Student: The target is a bacterial Trp-rich protein of the TIGR02450 family, with this sequence: MIHRKKLLRSKWTAINPQNKEKHFIVTQCFKEKGDKIKTVKLEAVYSKKSSFIEWSELQDNEKWLQGWQ

The starting design is an 88-residue minibinder: SMLTEATRSFSRLKTMLATRPLSSETRDRLEDQIRFLAAYIIALKEFLRRLANGEFESEEDTAEELAEYEQIHARLMRRTAELVAAIQ

Where does it sit?

Tutor: Its second and third helices lie against strands and loops where the target's His23, Val45, Tyr46 and Trp68 offer packing surfaces, alongside the positively charged Arg9, Lys11, Lys20 and Lys22. All structures and outcomes here are computed, not measured.

Student: Each round changes the best binder so far, which we call the reference. Would you expect Tyr40Ile/Glu65Ala to loosen its hold on the target?

Tutor: Yes, the predicted hold is far looser. In the reference, binder Tyr40 on helix 2 only grazes target Trp68, and binder Glu65 on helix 3 grazes target Arg9 and Lys11. The variant has no reliable placement. Such light contacts hardly explain the loss, and neither change can be blamed alone.

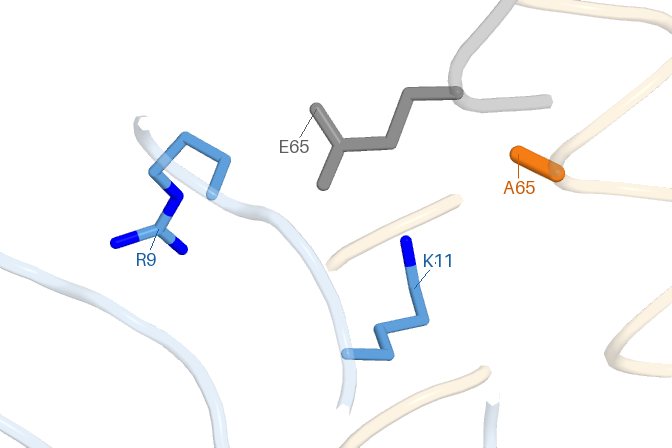
Glu65Ala beside target Arg9 and Lys11, with the old side chain gray, the new one orange and target residues blue. Only one of the repeated predictions is pictured each time, with dashes for its possible hydrogen bonds; the text goes by what most predictions agree on, which may be fewer bonds.

Student: Could Glu64Asp/Glu65Gln give the binder a tighter hold?

Tutor: No, a much looser one is predicted. On helix 3, Glu64 brushes target Lys6, while Glu65 lies by target Arg9 and Lys11. Neither replacement keeps a steady contact, the binder shifts, and its Ala38 leaves target Tyr46. Shortening one acid and neutralizing the other may weaken attraction to this positive patch.

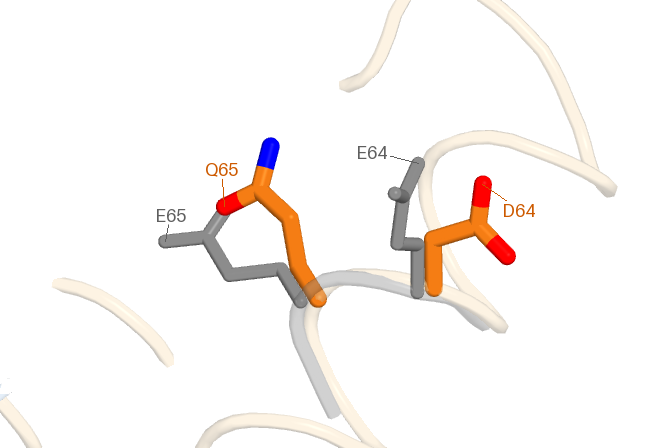
Glu64Asp/Glu65Gln, with the old binder laid onto the new pose and no target residue near enough to draw.

Student: Is it true that Tyr40Ile/Glu68Ser would leave binding unaffected?

Tutor: No, predicted binding drops sharply. Glu68 on binder helix 3 forms a salt bridge with target Lys11, which a short, neutral serine cannot reproduce, and the variant cannot be placed with confidence. That lost charge pair is a plausible cause, but the binder also loses the Tyr40 ring beside target Trp68.

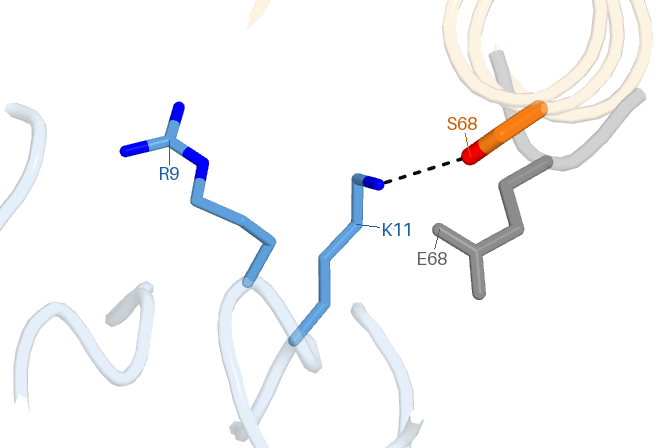
Glu68Ser with target Arg9 and Lys11.

Student: Does Tyr69Phe improve binding?

Tutor: No, it makes computed binding worse. Tyr69 on helix 3 rests against target Lys11, whereas the phenylalanine meets target Phe52 in a different pose. Only a hydroxyl is removed, so that polar group may help favor the original arrangement.

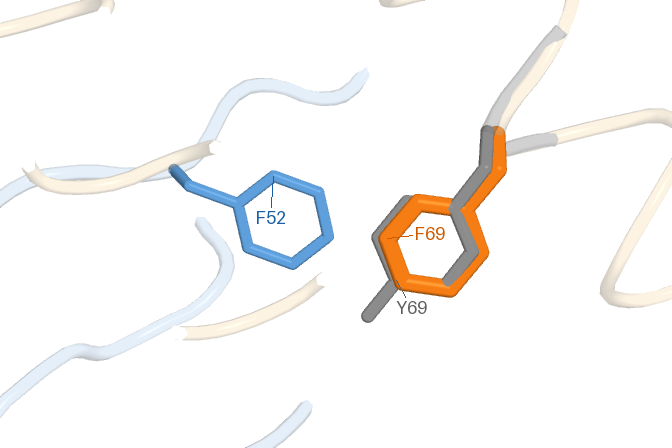
Tyr69Phe with target Phe52, the old binder laid onto the new pose.

Student: Would you expect Glu65His to loosen the hold?

Tutor: Yes, the modelled hold loosens. The glutamate's light contacts with target Arg9 and Lys11 disappear, histidine finds no lasting partner, and the pose shifts. This round isolates binder position 65 and suggests that negative charge is useful there, even with little direct contact.

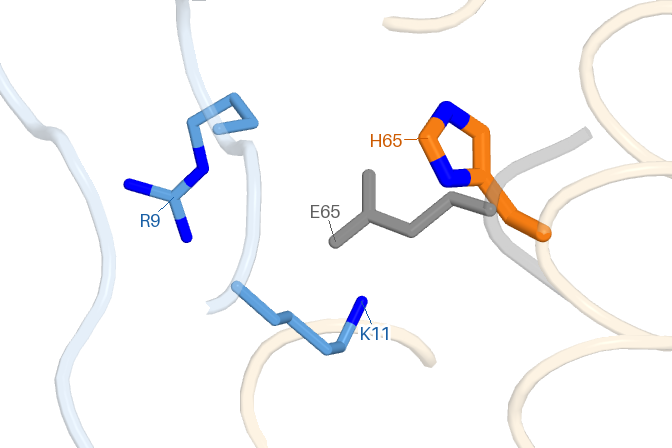
Glu65His with target Arg9 and Lys11.

Student: Could Ala43Gly/Arg75Lys give a tighter hold?

Tutor: Yes, a tighter hold is predicted, and this becomes the reference. On helix 2, Ala43 sits against target Trp68, while glycine only skims that residue and target Val45. On helix 3, Arg75 hardly reaches target Trp68 and Gln69, but lysine donates a hydrogen bond to the Trp68 backbone. Binder Arg50 also gains packing against target Arg9. The new bond may help, as may the room glycine leaves, but their effects cannot be separated.

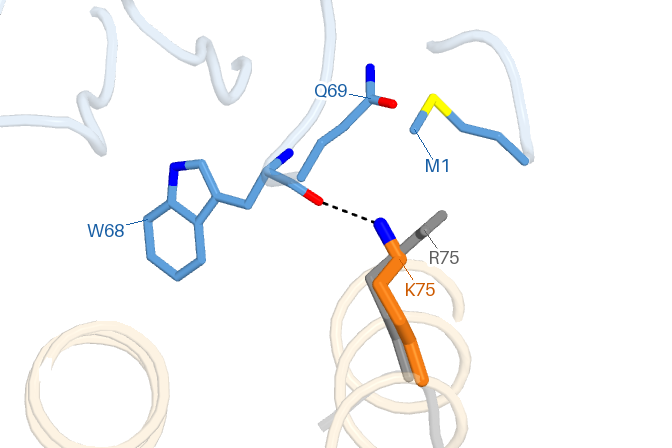
Arg75Lys with target Met1, Trp68 and Gln69.

Student: Is it true that Phe36Leu would leave binding unaffected?

Tutor: No, binding is expected to fall steeply. Phe36 on helix 2 nestles against target His23, Trp68 and Gln69, and with leucine no dependable pose emerges. Leucine is hydrophobic too, so this partly aromatic surface seems to need the size and flat face of a ring.

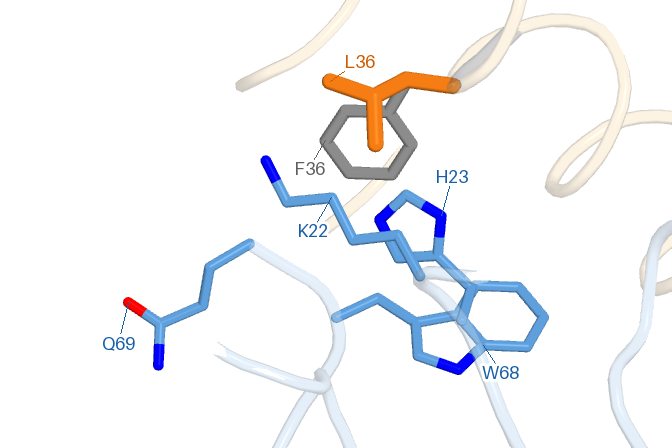
Phe36Leu laid onto the earlier pose, with target Lys22, His23, Trp68 and Gln69.

Student: Does Tyr69Trp improve binding?

Tutor: No, predicted binding is far worse. In the current reference, binder Tyr69 lies against both Lys11 and Trp68 of the target. The tryptophan variant has no convincing placement, perhaps because its larger double ring fits that space poorly.

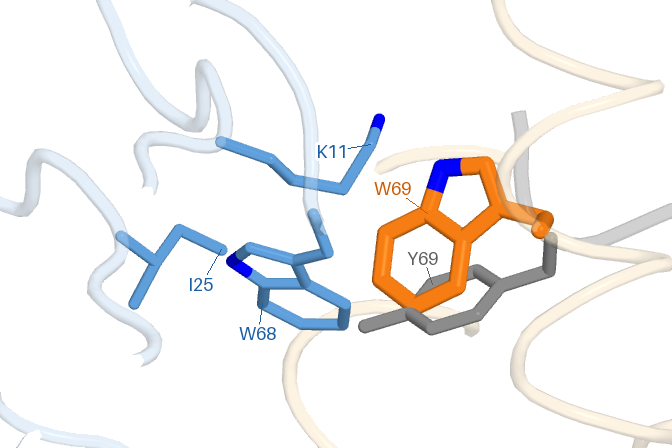
Tyr69Trp with target Lys11, Ile25 and Trp68.

Student: Would you expect Glu68Met to loosen the hold?

Tutor: Yes, the computed hold loosens greatly. Binder Glu68 leans on target Arg4 and pairs with target Lys11, while methionine leaves the binder's position uncertain. It offers a long side chain without a charge, which suggests that packing cannot stand in for the salt bridge.

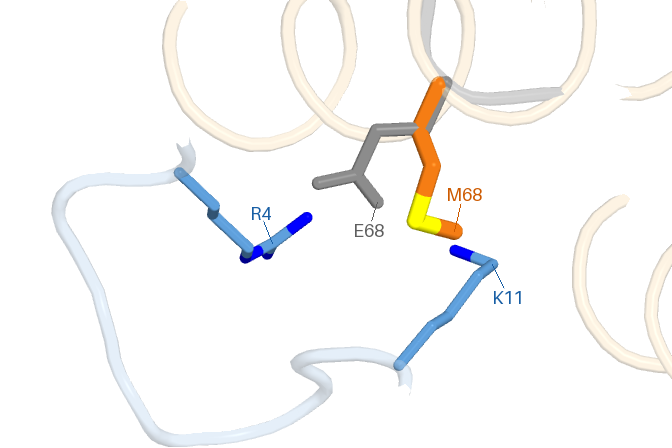
Glu68Met laid onto the earlier pose, with target Arg4 and Lys11.

Student: Could Ala38Lys tighten the hold?

Tutor: No, the predicted hold is looser. Both residues at this helix 2 position touch target Tyr46, so the contacts do not explain it. One possibility is that added positive charge is unwelcome near this lysine-rich part of the target.

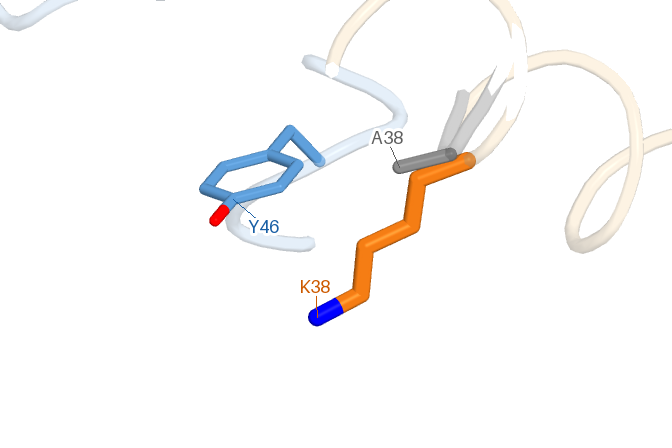
Ala38Lys with target Tyr46.

Student: Is it true that Tyr69Phe, made now on the reference carrying Gly43 and Lys75, would leave binding unaffected?

Tutor: No, modelled binding drops a long way. Where tyrosine packs against target Lys11 and Trp68, phenylalanine gives no trustworthy pose. With both a smaller and a larger aromatic faring poorly, the position appears to need tyrosine's particular combination of shape and hydroxyl, though no hydrogen bond partner is evident.

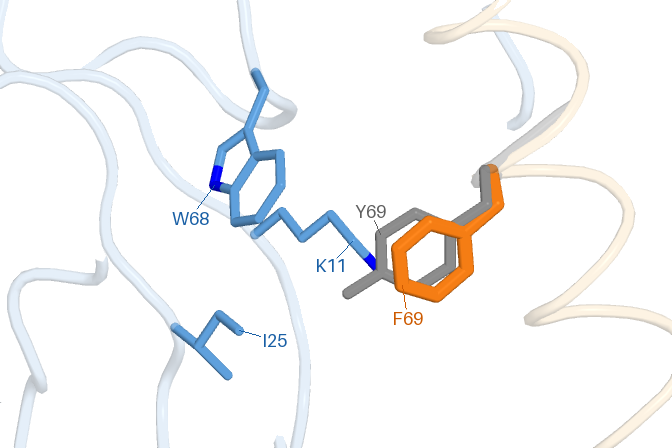
Tyr69Phe laid onto the earlier pose, with target Lys11, Ile25 and Trp68.

Student: Does Glu64Asp/Glu65Arg improve binding?

Tutor: No, it makes predicted binding much worse. Binder Glu64 lightly touches target Arg4 and Lys5, and Glu65 does the same with target Arg4, Arg9 and Lys11. The variant's placement is unresolved. An arginine among those positive groups is probably repelled, although the shorter acid at 64 may contribute.

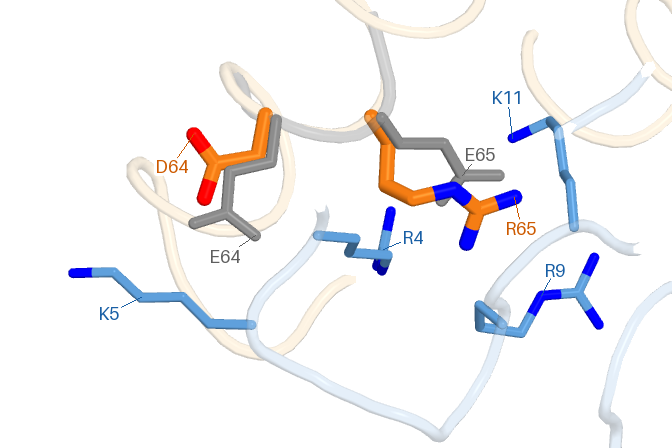
Glu64Asp/Glu65Arg laid onto the earlier pose, with target Arg4, Lys5, Arg9 and Lys11.

Student: Would you expect Arg35Tyr/Ala39Gly to loosen the hold?

Tutor: Yes, a far looser hold is predicted. On helix 2, Arg35 presses against the like-charged target Lys20. Tyrosine instead hydrogen bonds to that residue's backbone and meets target Tyr46, and binder Glu65 gains a salt bridge with target Arg9. However, binder Ala39 fits against target His23 and Val45, whereas glycine only grazes target Val45, Tyr46 and Trp68. Losing that methyl group, and some helix stability, may outweigh the gains, but the tyrosine could also be at fault.

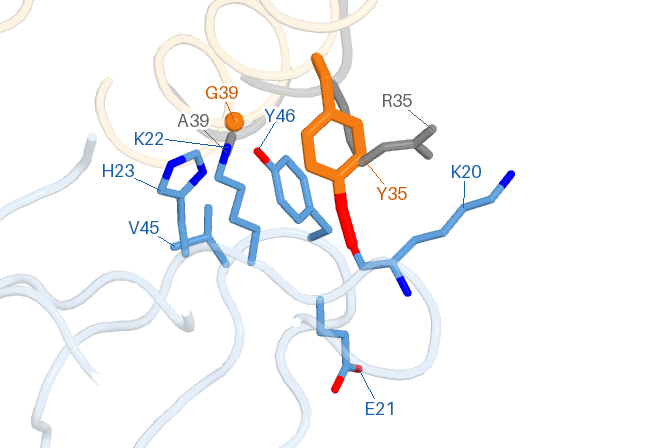
Arg35Tyr/Ala39Gly with target Lys20, Glu21, Lys22, His23, Val45 and Tyr46.

Student: Could Arg35Leu give a tighter hold?

Tutor: Yes, the computed hold is tighter, and the change joins the reference. Leucine keeps the contact with target Lys20 and adds packing against target Lys22 and Tyr46. It probably helps by removing charge repulsion while giving the lysines' hydrocarbon stems and the tyrosine ring a nonpolar partner.

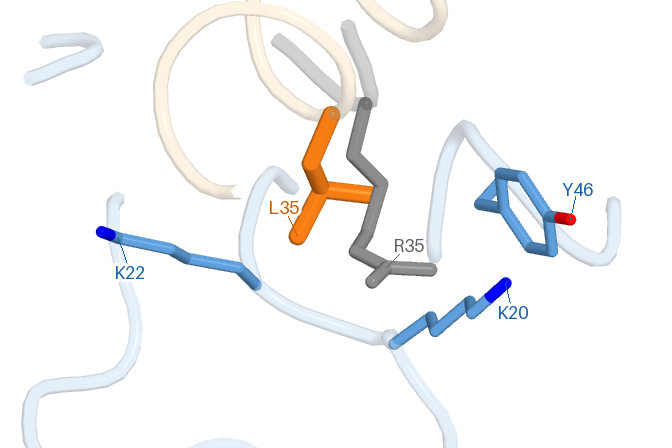
Arg35Leu with target Lys20, Lys22 and Tyr46.

Student: Is it true that Arg50Leu/Glu57Asp would leave binding unaffected?

Tutor: Yes, predicted binding is essentially unaffected, so the reference stays. Leucine at 50 on helix 2 removes a like charge beside target Arg9, but gives up most of the arginine's contact with it. In the binder's loop, Glu57 rests on target Leu8, while aspartate holds no regular contact. Binder Glu65 gains a salt bridge with target Lys11. The gains and losses may cancel.

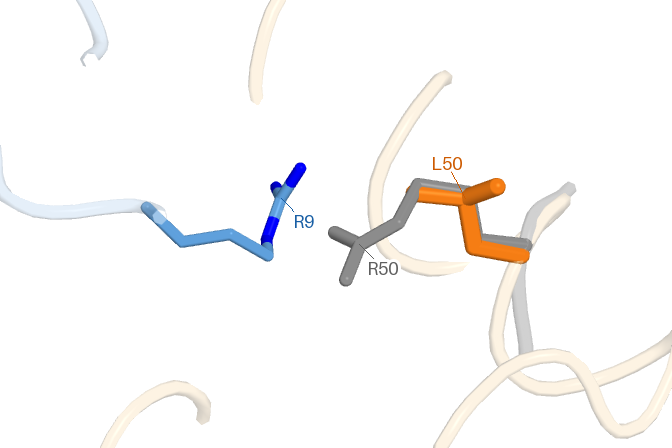
Arg50Leu with target Arg9.

Student: Does Ser11Ala improve binding?

Tutor: No, it is predicted to be roughly neutral and is not kept. This position is on binder helix 1, where neither serine nor alanine steadily touches the target, so the interface presumably has little to gain or lose.

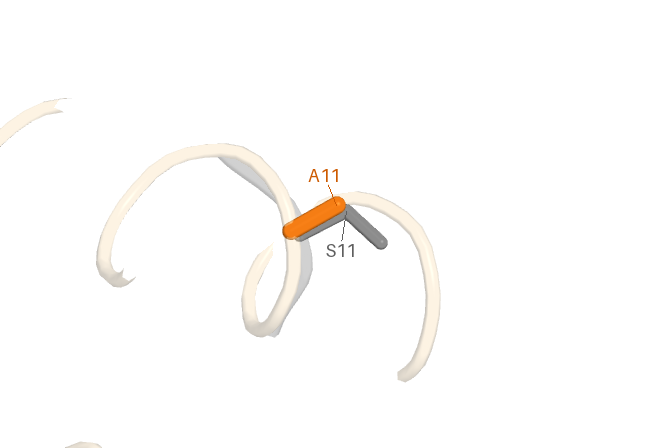
Ser11Ala, with no target residue near enough to draw.

Student: Would you expect Phe36Met/Asp61Asn to loosen the hold?

Tutor: Yes, the modelled hold is much looser. Methionine meets target His23, Trp68 and Gln69, as phenylalanine does. On helix 3, Asp61 has no stable partner in this reference, and asparagine just brushes target Lys5. Binder Glu68 gains packing against target Lys11, but binder Ile72 loses its packing with target Trp68. A flexible chain may support this region less well than a ring, in keeping with Phe36Leu, though the lost charge at 61 could also matter.

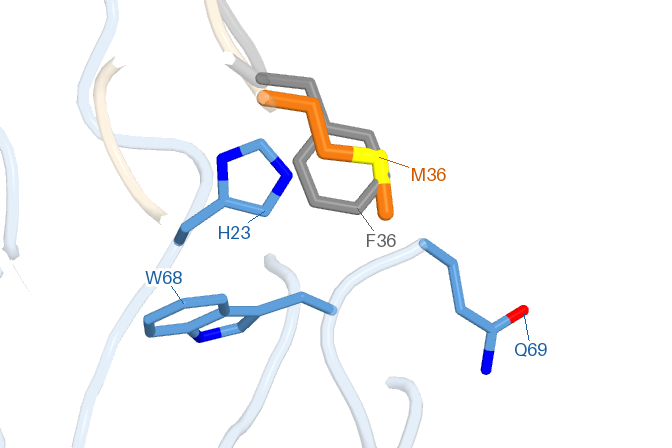
Phe36Met with target His23, Trp68 and Gln69.

Student: Which design comes out best overall?

Tutor: The one carrying Arg35Leu/Ala43Gly/Arg75Lys, which has a confidently modelled interface and is predicted to bind far better than the start: SMLTEATRSFSRLKTMLATRPLSSETRDRLEDQILFLAAYIIGLKEFLRRLANGEFESEEDTAEELAEYEQIHAKLMRRTAELVAAIQ

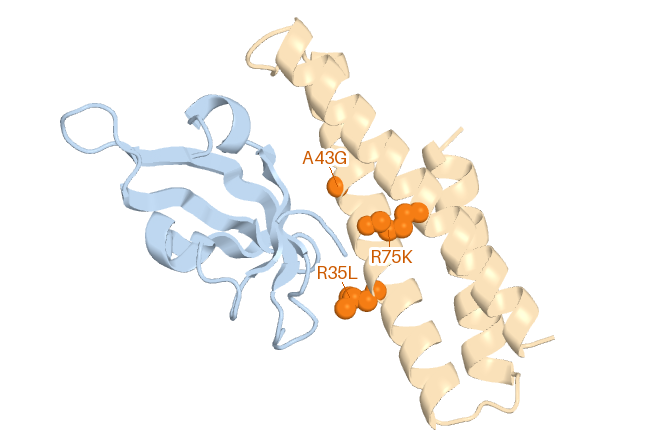
The whole final complex, with the target pale blue, the binder pale orange and side chains that differ from the start as orange spheres.

Student: So what does this target want from a binder?

Tutor: The predictions favor close nonpolar packing from helix 2. That means leucine at 35 against target Lys20, Lys22 and Tyr46, and a phenylalanine ring at 36 against target His23, Trp68 and Gln69. Binder Ala39 and Ile42 cover target Val45, though no round isolates either.

From helix 3, they favor glutamates at 65 and 68, which pair with target Arg9 and Lys11 respectively in the best design, and tyrosine at 69, which joins binder Ile72 against target Lys11 and Trp68. Lysine at 75, bonding to the target's Trp68 backbone, is favored together with glycine at 43.

They argue against removing those acids, putting positive charge at binder positions 35 or 38, trading the ring at 36 for an aliphatic chain, or treating other aromatics as equivalent to tyrosine at 69.